Interviewer: The target is the intracellular proteinase inhibitor BsuPI domain-containing protein from Paenibacillus, or possibly one domain of it.

Target sequence: MPKYTHANSANEGTFTPFLITDKEVVLTSVIAMHVSPGNRIILQMEVGWEKPMNWDMGEIEIVLRKDAPDGPVVYWTLESCFVSAHTIVEQVEIGENPVHVYYLSVLSSEHRAIIVGPYLLKCTVME

Starting nanobody, numbered sequentially along the chain: EVQLVESGGGVVQPGGSLRLSCVASRITVGDNTMAWYRQTPGNQRDWLATIYSSGKLMYADSVKGRFTVSRDNAKNTVYLQMNSLRPEDTALYYCRDRSGEYWGQGTLVTVSS

The predicted pose of the binder on its target:
């Protein structure tokens, strides 16, 4: 049973698309509140992105960090596309403290991704 | 097609160490991002560690300081050195590359006293 939810997002067209590099960029964050030890925290992540024209395949890394923008990594994935993608991924965390902050970050070590949106990070605290 | 074969699993006591190997064919490990995962029955696979083609390393917080990923390009092999093993590290361990839609059989690690 959900006891708390928080989400942040940006729609396509509300920001200028930008190339990401090997330097990690924080897209957004959420706060998981009302957490009791052992509660499941469901983190839903969405990233709309496309391949730069100078590559045959796009490549993006999606990172979820805990408690600080440079905090511990709790989720990582590597995704590819031939044109564009709306990548949707999920992580489940186990609550330890009454409040946890999560940060959604992206990078592309070979500069193979342009962030176009939408992007979203949503947390749901389950009893 | 790409083939990844994991090995090196076994039974070890808490606090012990194991070194896992992932031998690749049809891709060059030094030119690709490679990653290790593990899975317990009834659960999703958990990401553990990544080695980029550049040699840069990234670790899940749960294993940072205990696990080390490395590679030997001449043997086209990626390694996972696991130290200070705990019962909760008991799992089936897999390696993966960028194109890896398929999961091999994995290698079983059992940590029990």

Designer: Every structure and outcome here is computed, so the effects are plausible predictions that no measurement has verified.

Interviewer: What is the predicted binding consequence of Y52M, in the binder's CDR2?

Designer: Decline. The binder's Tyr52 rests against the target's Glu61 and hydrogen bonds to both that residue and Trp76. With methionine, the model finds no reliable binding position, possibly because the new side chain cannot donate a hydrogen bond. The starting design remains the running best.

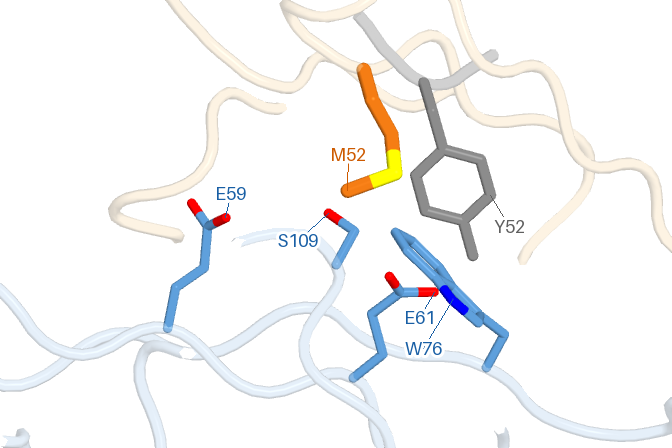
Y52M near the target's Glu61 and Trp76, with the old side chain gray, the new one orange and target residues blue. Here and below, any dashes link polar atoms that lie close in one sampled model; only those that persist from model to model count as bonds in the text.

Interviewer: Is K56I, also in CDR2, predicted to be deleterious to binding?

Designer: Yes, deleterious. The binder's Lys56 has no lasting contact with the target, yet isoleucine leaves the placement of the nanobody uncertain. The contacts do not explain this loss.

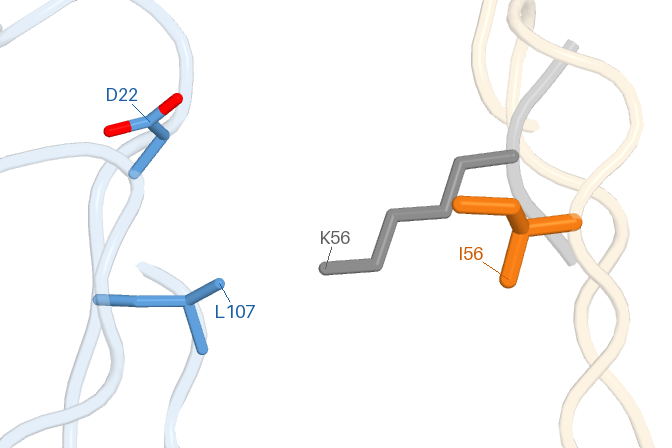
K56I with the target's Asp22 and Leu107.

Interviewer: If we introduce R98K in CDR3, should we expect the binder to improve?

Designer: No, expect a decline. The binder's Arg98 lies against the target's Glu59 and Leu78 and forms a salt bridge with Glu59, despite the like charge of the target's Arg112 nearby. Lysine keeps the charge but yields no dependable complex. Arginine's longer reach and broad guanidinium group may be what this site needs.

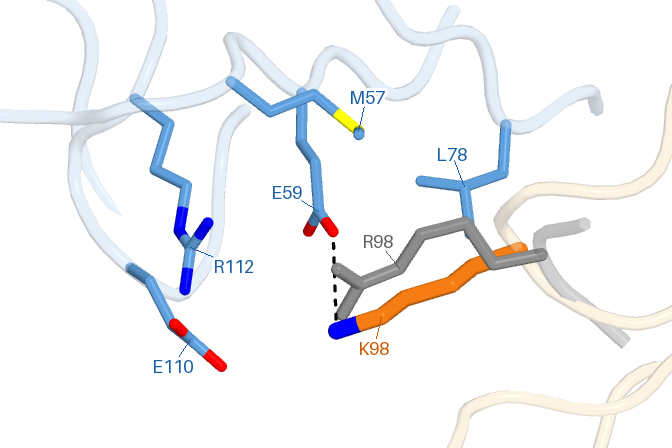
R98K with the target's Glu59, Leu78, Glu110 and Arg112.

Interviewer: Is S53F, in CDR2, a gain-of-affinity replacement?

Designer: No, it reduces predicted affinity. The binder's Ser53 makes no consistent target contact, and the phenylalanine mutant has no convincing fit. A large ring might disturb the loop, but no lost contact accounts for the result.

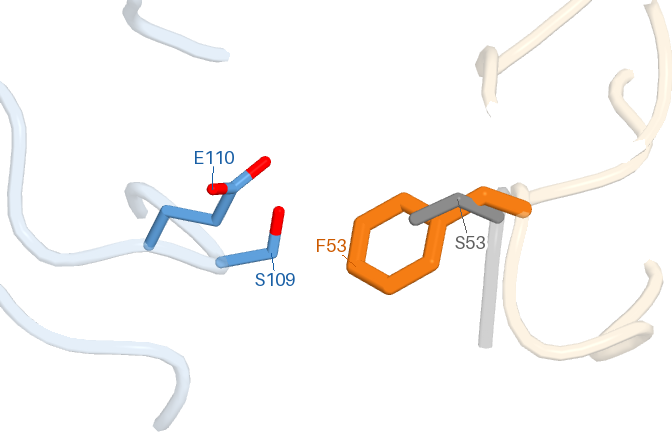
S53F with the target's Ser109 and Glu110.

Interviewer: What verdict describes the modelled effect of K56F on binding?

Designer: Decline. As with isoleucine, the binder loses a clear position on the target, although its Lys56 has no stable contact to give up. Both replacements exchange a flexible, charged side chain for a hydrophobic one, which suggests that this spot prefers polarity.

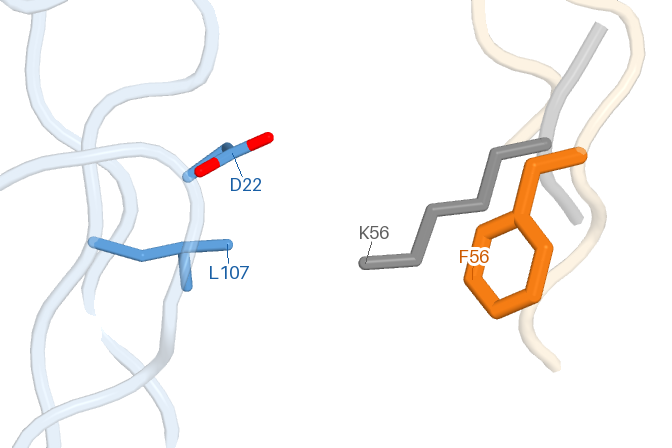
K56F with the target's Asp22 and Leu107.

Interviewer: Do the predictions make Y52F harmful to binding?

Designer: Yes, harmful, and the mutant cannot be placed with confidence. Phenylalanine keeps the ring of the binder's Tyr52 and removes only its hydroxyl. That points to the hydrogen bonding with the target's Glu61 and Trp76 as something the ring alone cannot replace.

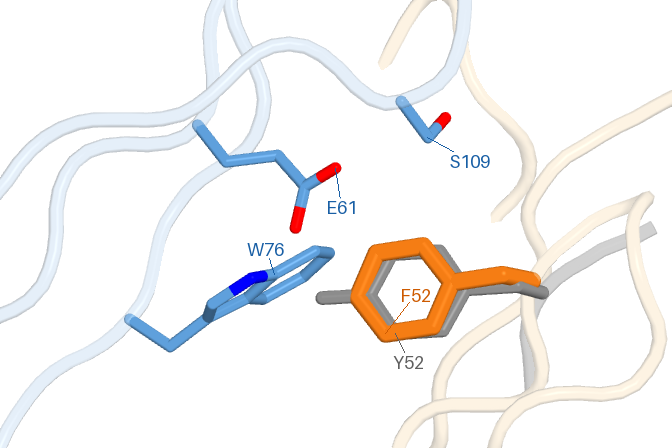
Y52F with the target's Glu61, Trp76 and Ser109.

Interviewer: Should we expect an improvement from A35S, in CDR1?

Designer: Yes, improvement is expected. The binder's Ala35 sits against the target's Trp76, whereas serine only grazes it in this model, so the contacts do not explain the gain. Serine stays small while adding a hydroxyl, which might help the binder's local structure. This mutant becomes the running best.

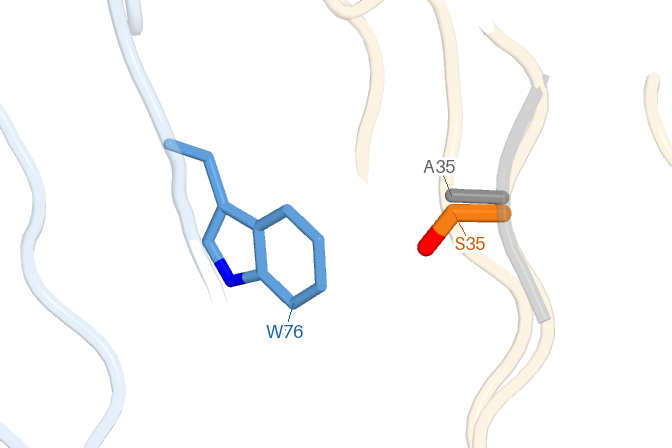
A35S beside the target's Trp76.

Interviewer: With Ser35 in place, does T50L in CDR2 raise predicted affinity?

Designer: No, it lowers it sharply. The binder's Thr50 presses against the target's Trp76, and with leucine no reliable complex emerges. A hydrophobic side chain can suit a tryptophan ring, but leucine is longer and branches farther from the backbone, so it probably crowds the space.

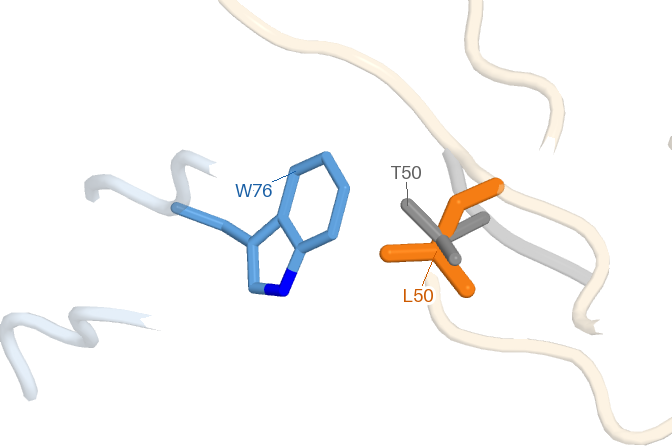
T50L beside the target's Trp76.

Interviewer: Give me the computed binding consequence of Y52W.

Designer: Decline, and a large one. In the running best, the binder's Tyr52 touches and hydrogen bonds to the target's Glu61. Tryptophan leaves the binding position unresolved. It can donate a hydrogen bond, but its bulkier ring presumably cannot present the donor where Glu61 needs it.

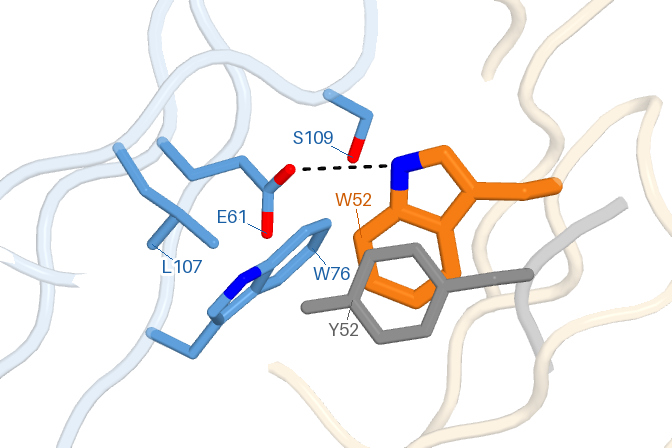
Y52W with the target's Glu61, Trp76 and Leu107.

Interviewer: Is Y52R, together with E101R in CDR3, predicted to be deleterious?

Designer: No, the pair is advantageous. The binder's Arg52 still lies against the target's Glu61, and a salt bridge takes the place of the hydrogen bond. The binder's Lys56 also gains a salt bridge, with the target's Asp22. Binder position 101 has no persistent contact before or after, though reversing its charge could suit this acidic surface. Since the replacements come together, neither gets sole credit. Both enter the running best.

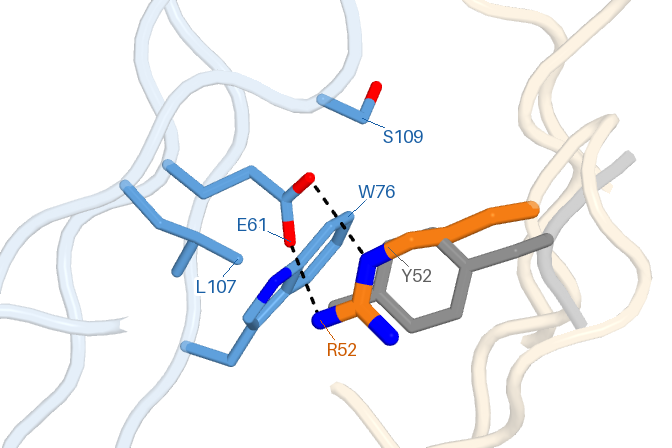
Y52R with the target's Glu61, Trp76 and Leu107.

Interviewer: If we add S99K in CDR3, should we expect a better binder?

Designer: No, expect a steep decline. The binder's Ser99 has no regular target contact, while lysine reaches the target's Met57. The new contact does not explain the loss, although it leaves lysine's charge without an acidic partner. Touching more of the target is not necessarily helpful.

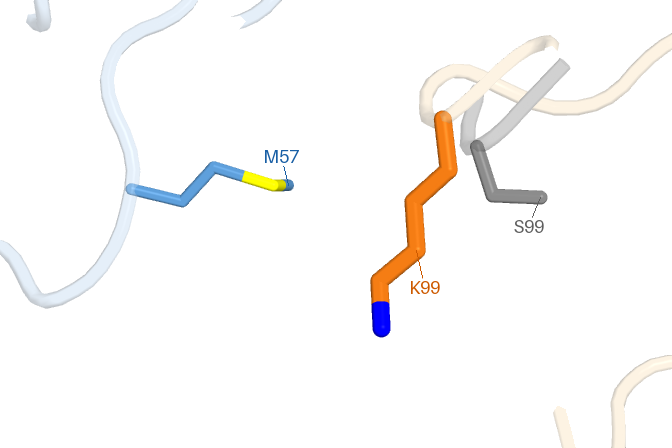
S99K beside the target's Met57.

Interviewer: Does T33I in CDR1, combined with R52K, bring a gain in affinity?

Designer: No, predicted affinity is about unchanged. The binder's Ile33 touches the target's Trp76 and Leu78, just as threonine does. Its Lys52 keeps the salt bridge to the target's Glu61 but loses arginine's snug packing there. The binder's Ser35, which meets the target's Trp76 in the running best, loses that contact, and its Lys56 loses the bridge to the target's Asp22. The replacements could be neutral or could offset each other. Neither is carried forward from this mutant.

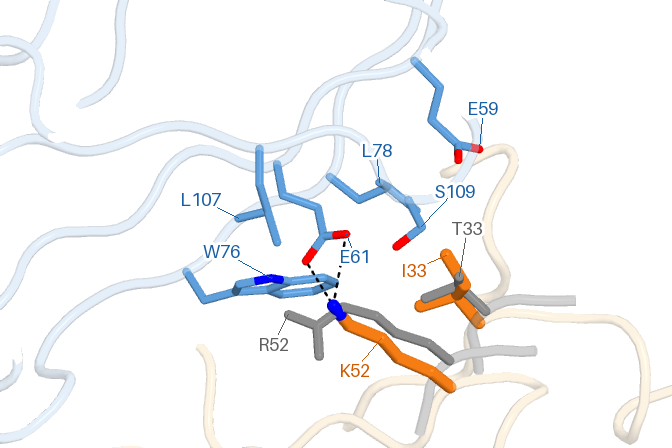
T33I and R52K with the target's Glu61, Trp76 and Leu78.

Interviewer: What is predicted for binding with R52I?

Designer: Decline, a severe one. The binder's Arg52 supplies both packing and a salt bridge at the target's Glu61, and the isoleucine mutant finds no credible fit. As with methionine and phenylalanine, the likely problem is a hydrophobic side chain facing a carboxylate that needs a polar partner.

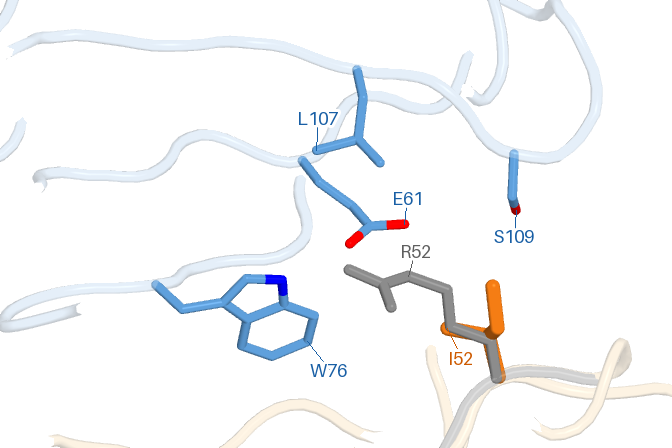
R52I, laid onto the earlier design's pose, with the target's Glu61 and Trp76.

Interviewer: Is T50V expected to damage binding?

Designer: No, it is expected to help. Threonine and valine at binder position 50 both rest on the target's Trp76. Valine has nearly the same shape, with a methyl in place of the hydroxyl, so it probably offers the ring a more hydrophobic surface without leucine's extra length. Val50 joins the running best.

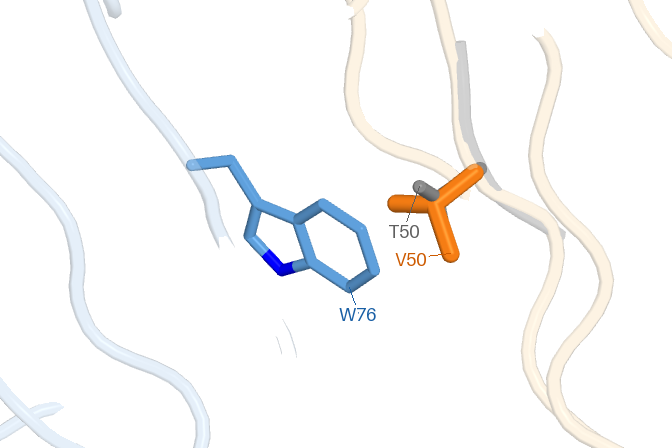
T50V beside the target's Trp76.

Interviewer: Should we expect R52V and R98K together to improve the binder?

Designer: No, expect a large decline, with no trustworthy binding position. In the running best, the binder's Arg52 forms a salt bridge with the target's Glu61, and its Arg98 bridges to the target's Glu59 and Glu110. Valine removes one charge and lysine shortens the reach of the other. R98K is unfavorable alone in the starting design, but the two effects cannot be separated here.

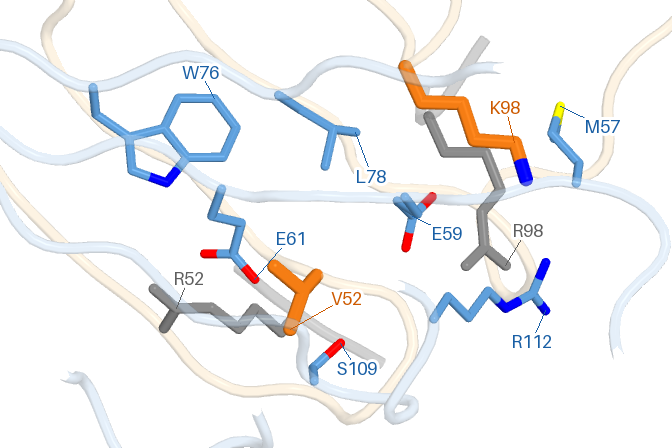
R52V and R98K with the target's Glu59, Glu61 and Arg112.

Interviewer: Is T33I on its own a gain-of-affinity replacement?

Designer: Yes, predicted affinity improves. The binder's Thr33 contacts the target's Trp76 and Leu78, while isoleucine settles against Leu78 alone. A better hydrophobic match with that leucine may outweigh the lost contact. R52K may have masked this benefit earlier, though the binder now also carries Val50. Ile33 goes into the running best.

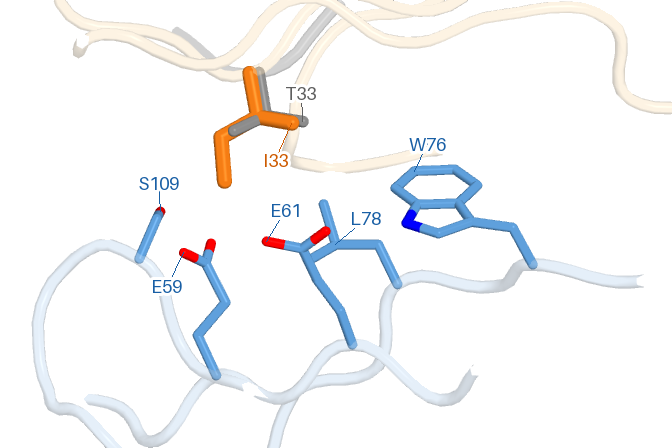
T33I with the target's Trp76 and Leu78.

Interviewer: What verdict sums up the modelled binding effect of V50W with R98Y?

Designer: Decline, by a wide margin. The binder's Val50 fits against the target's Trp76, and its Arg98 pairs with the target's Glu59 and Glu110. The double mutant has no well-defined placement. Tryptophan may overfill position 50, and tyrosine cannot form those salt bridges, so either or both could be responsible.

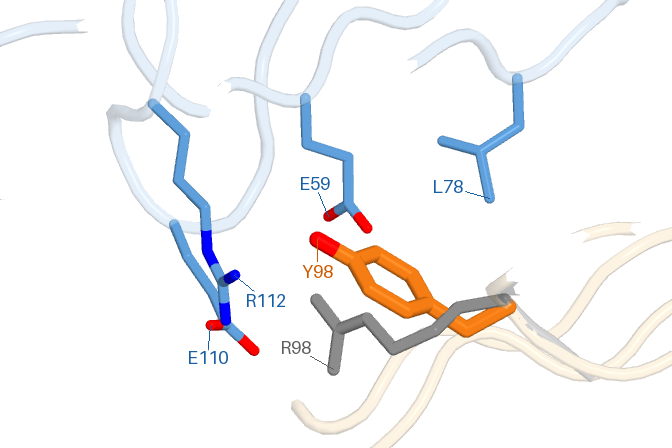
R98Y, laid onto the earlier design's pose, with the target's Glu59, Glu110 and Arg112.

Interviewer: Is R98F deleterious to predicted binding?

Designer: Yes, strongly so. Phenylalanine lies against the target's Leu78, and the binder's Ile33 picks up a contact with the target's Trp76. The like charge next to the target's Arg112 is gone too, but so are the salt bridges to its Glu59 and Glu110. Those bridges appear to be worth more than the added packing, and the running best keeps Arg98.

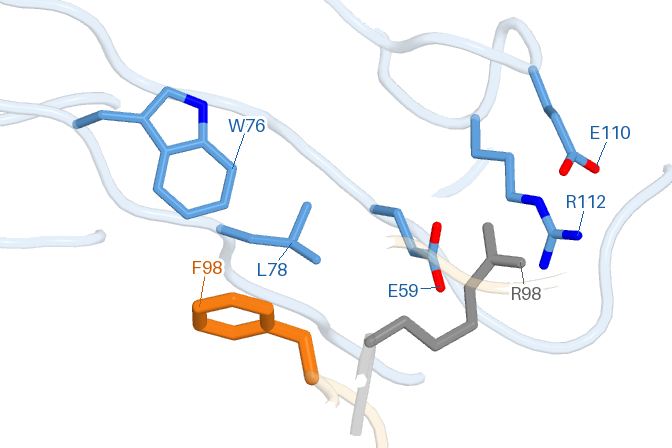
R98F with the target's Glu59, Leu78, Glu110 and Arg112.

Interviewer: Which design is best overall?

Designer: The one carrying T33I, A35S, T50V, Y52R and E101R. It is predicted to bind far better than the starting nanobody, and its interface is modelled with confidence.

Final sequence: EVQLVESGGGVVQPGGSLRLSCVASRITVGDNIMSWYRQTPGNQRDWLAVIRSSGKLMYADSVKGRFTVSRDNAKNTVYLQMNSLRPEDTALYYCRDRSGRYWGQGTLVTVSS

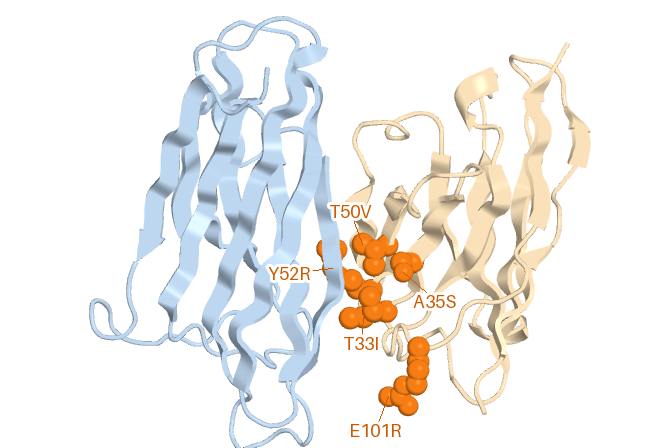
The whole final complex, with the target pale blue, the binder pale orange and side chains that differ from the start as orange spheres.

Interviewer: What does this target want from a binder?

Designer: The predictions favor a close fit around the target's Trp76 and Leu78, with positive charges for the acidic residues around them. Trp76 is met by the binder's small Ser35, its compact, hydrophobic Val50, and its framework residues Trp47 and Met58. Leu78 is matched by the binder's Ile33. Trp47 and Met58 also cover the target's Val73, and Met58 reaches its Val63. The binder's Asp61 lies against the target's Pro72 and makes a backbone hydrogen bond with Val73. These framework positions are not varied, so their preferences remain open.

Among the charged binder positions, the predictions favor Arg52 for the target's Glu61, Lys56 for its Asp22, and Arg98 for its Glu59 and Glu110. Lysine may serve at 52, but it does not stand in for arginine at 98. The binder's Arg101 is retained, with no direct contact or separately shown benefit.

On the binder, the predictions argue against hydrophobic replacements at 52, 56 and 98, side chains larger than valine at 50, and exchanging the small serines for phenylalanine at 53 or lysine at 99.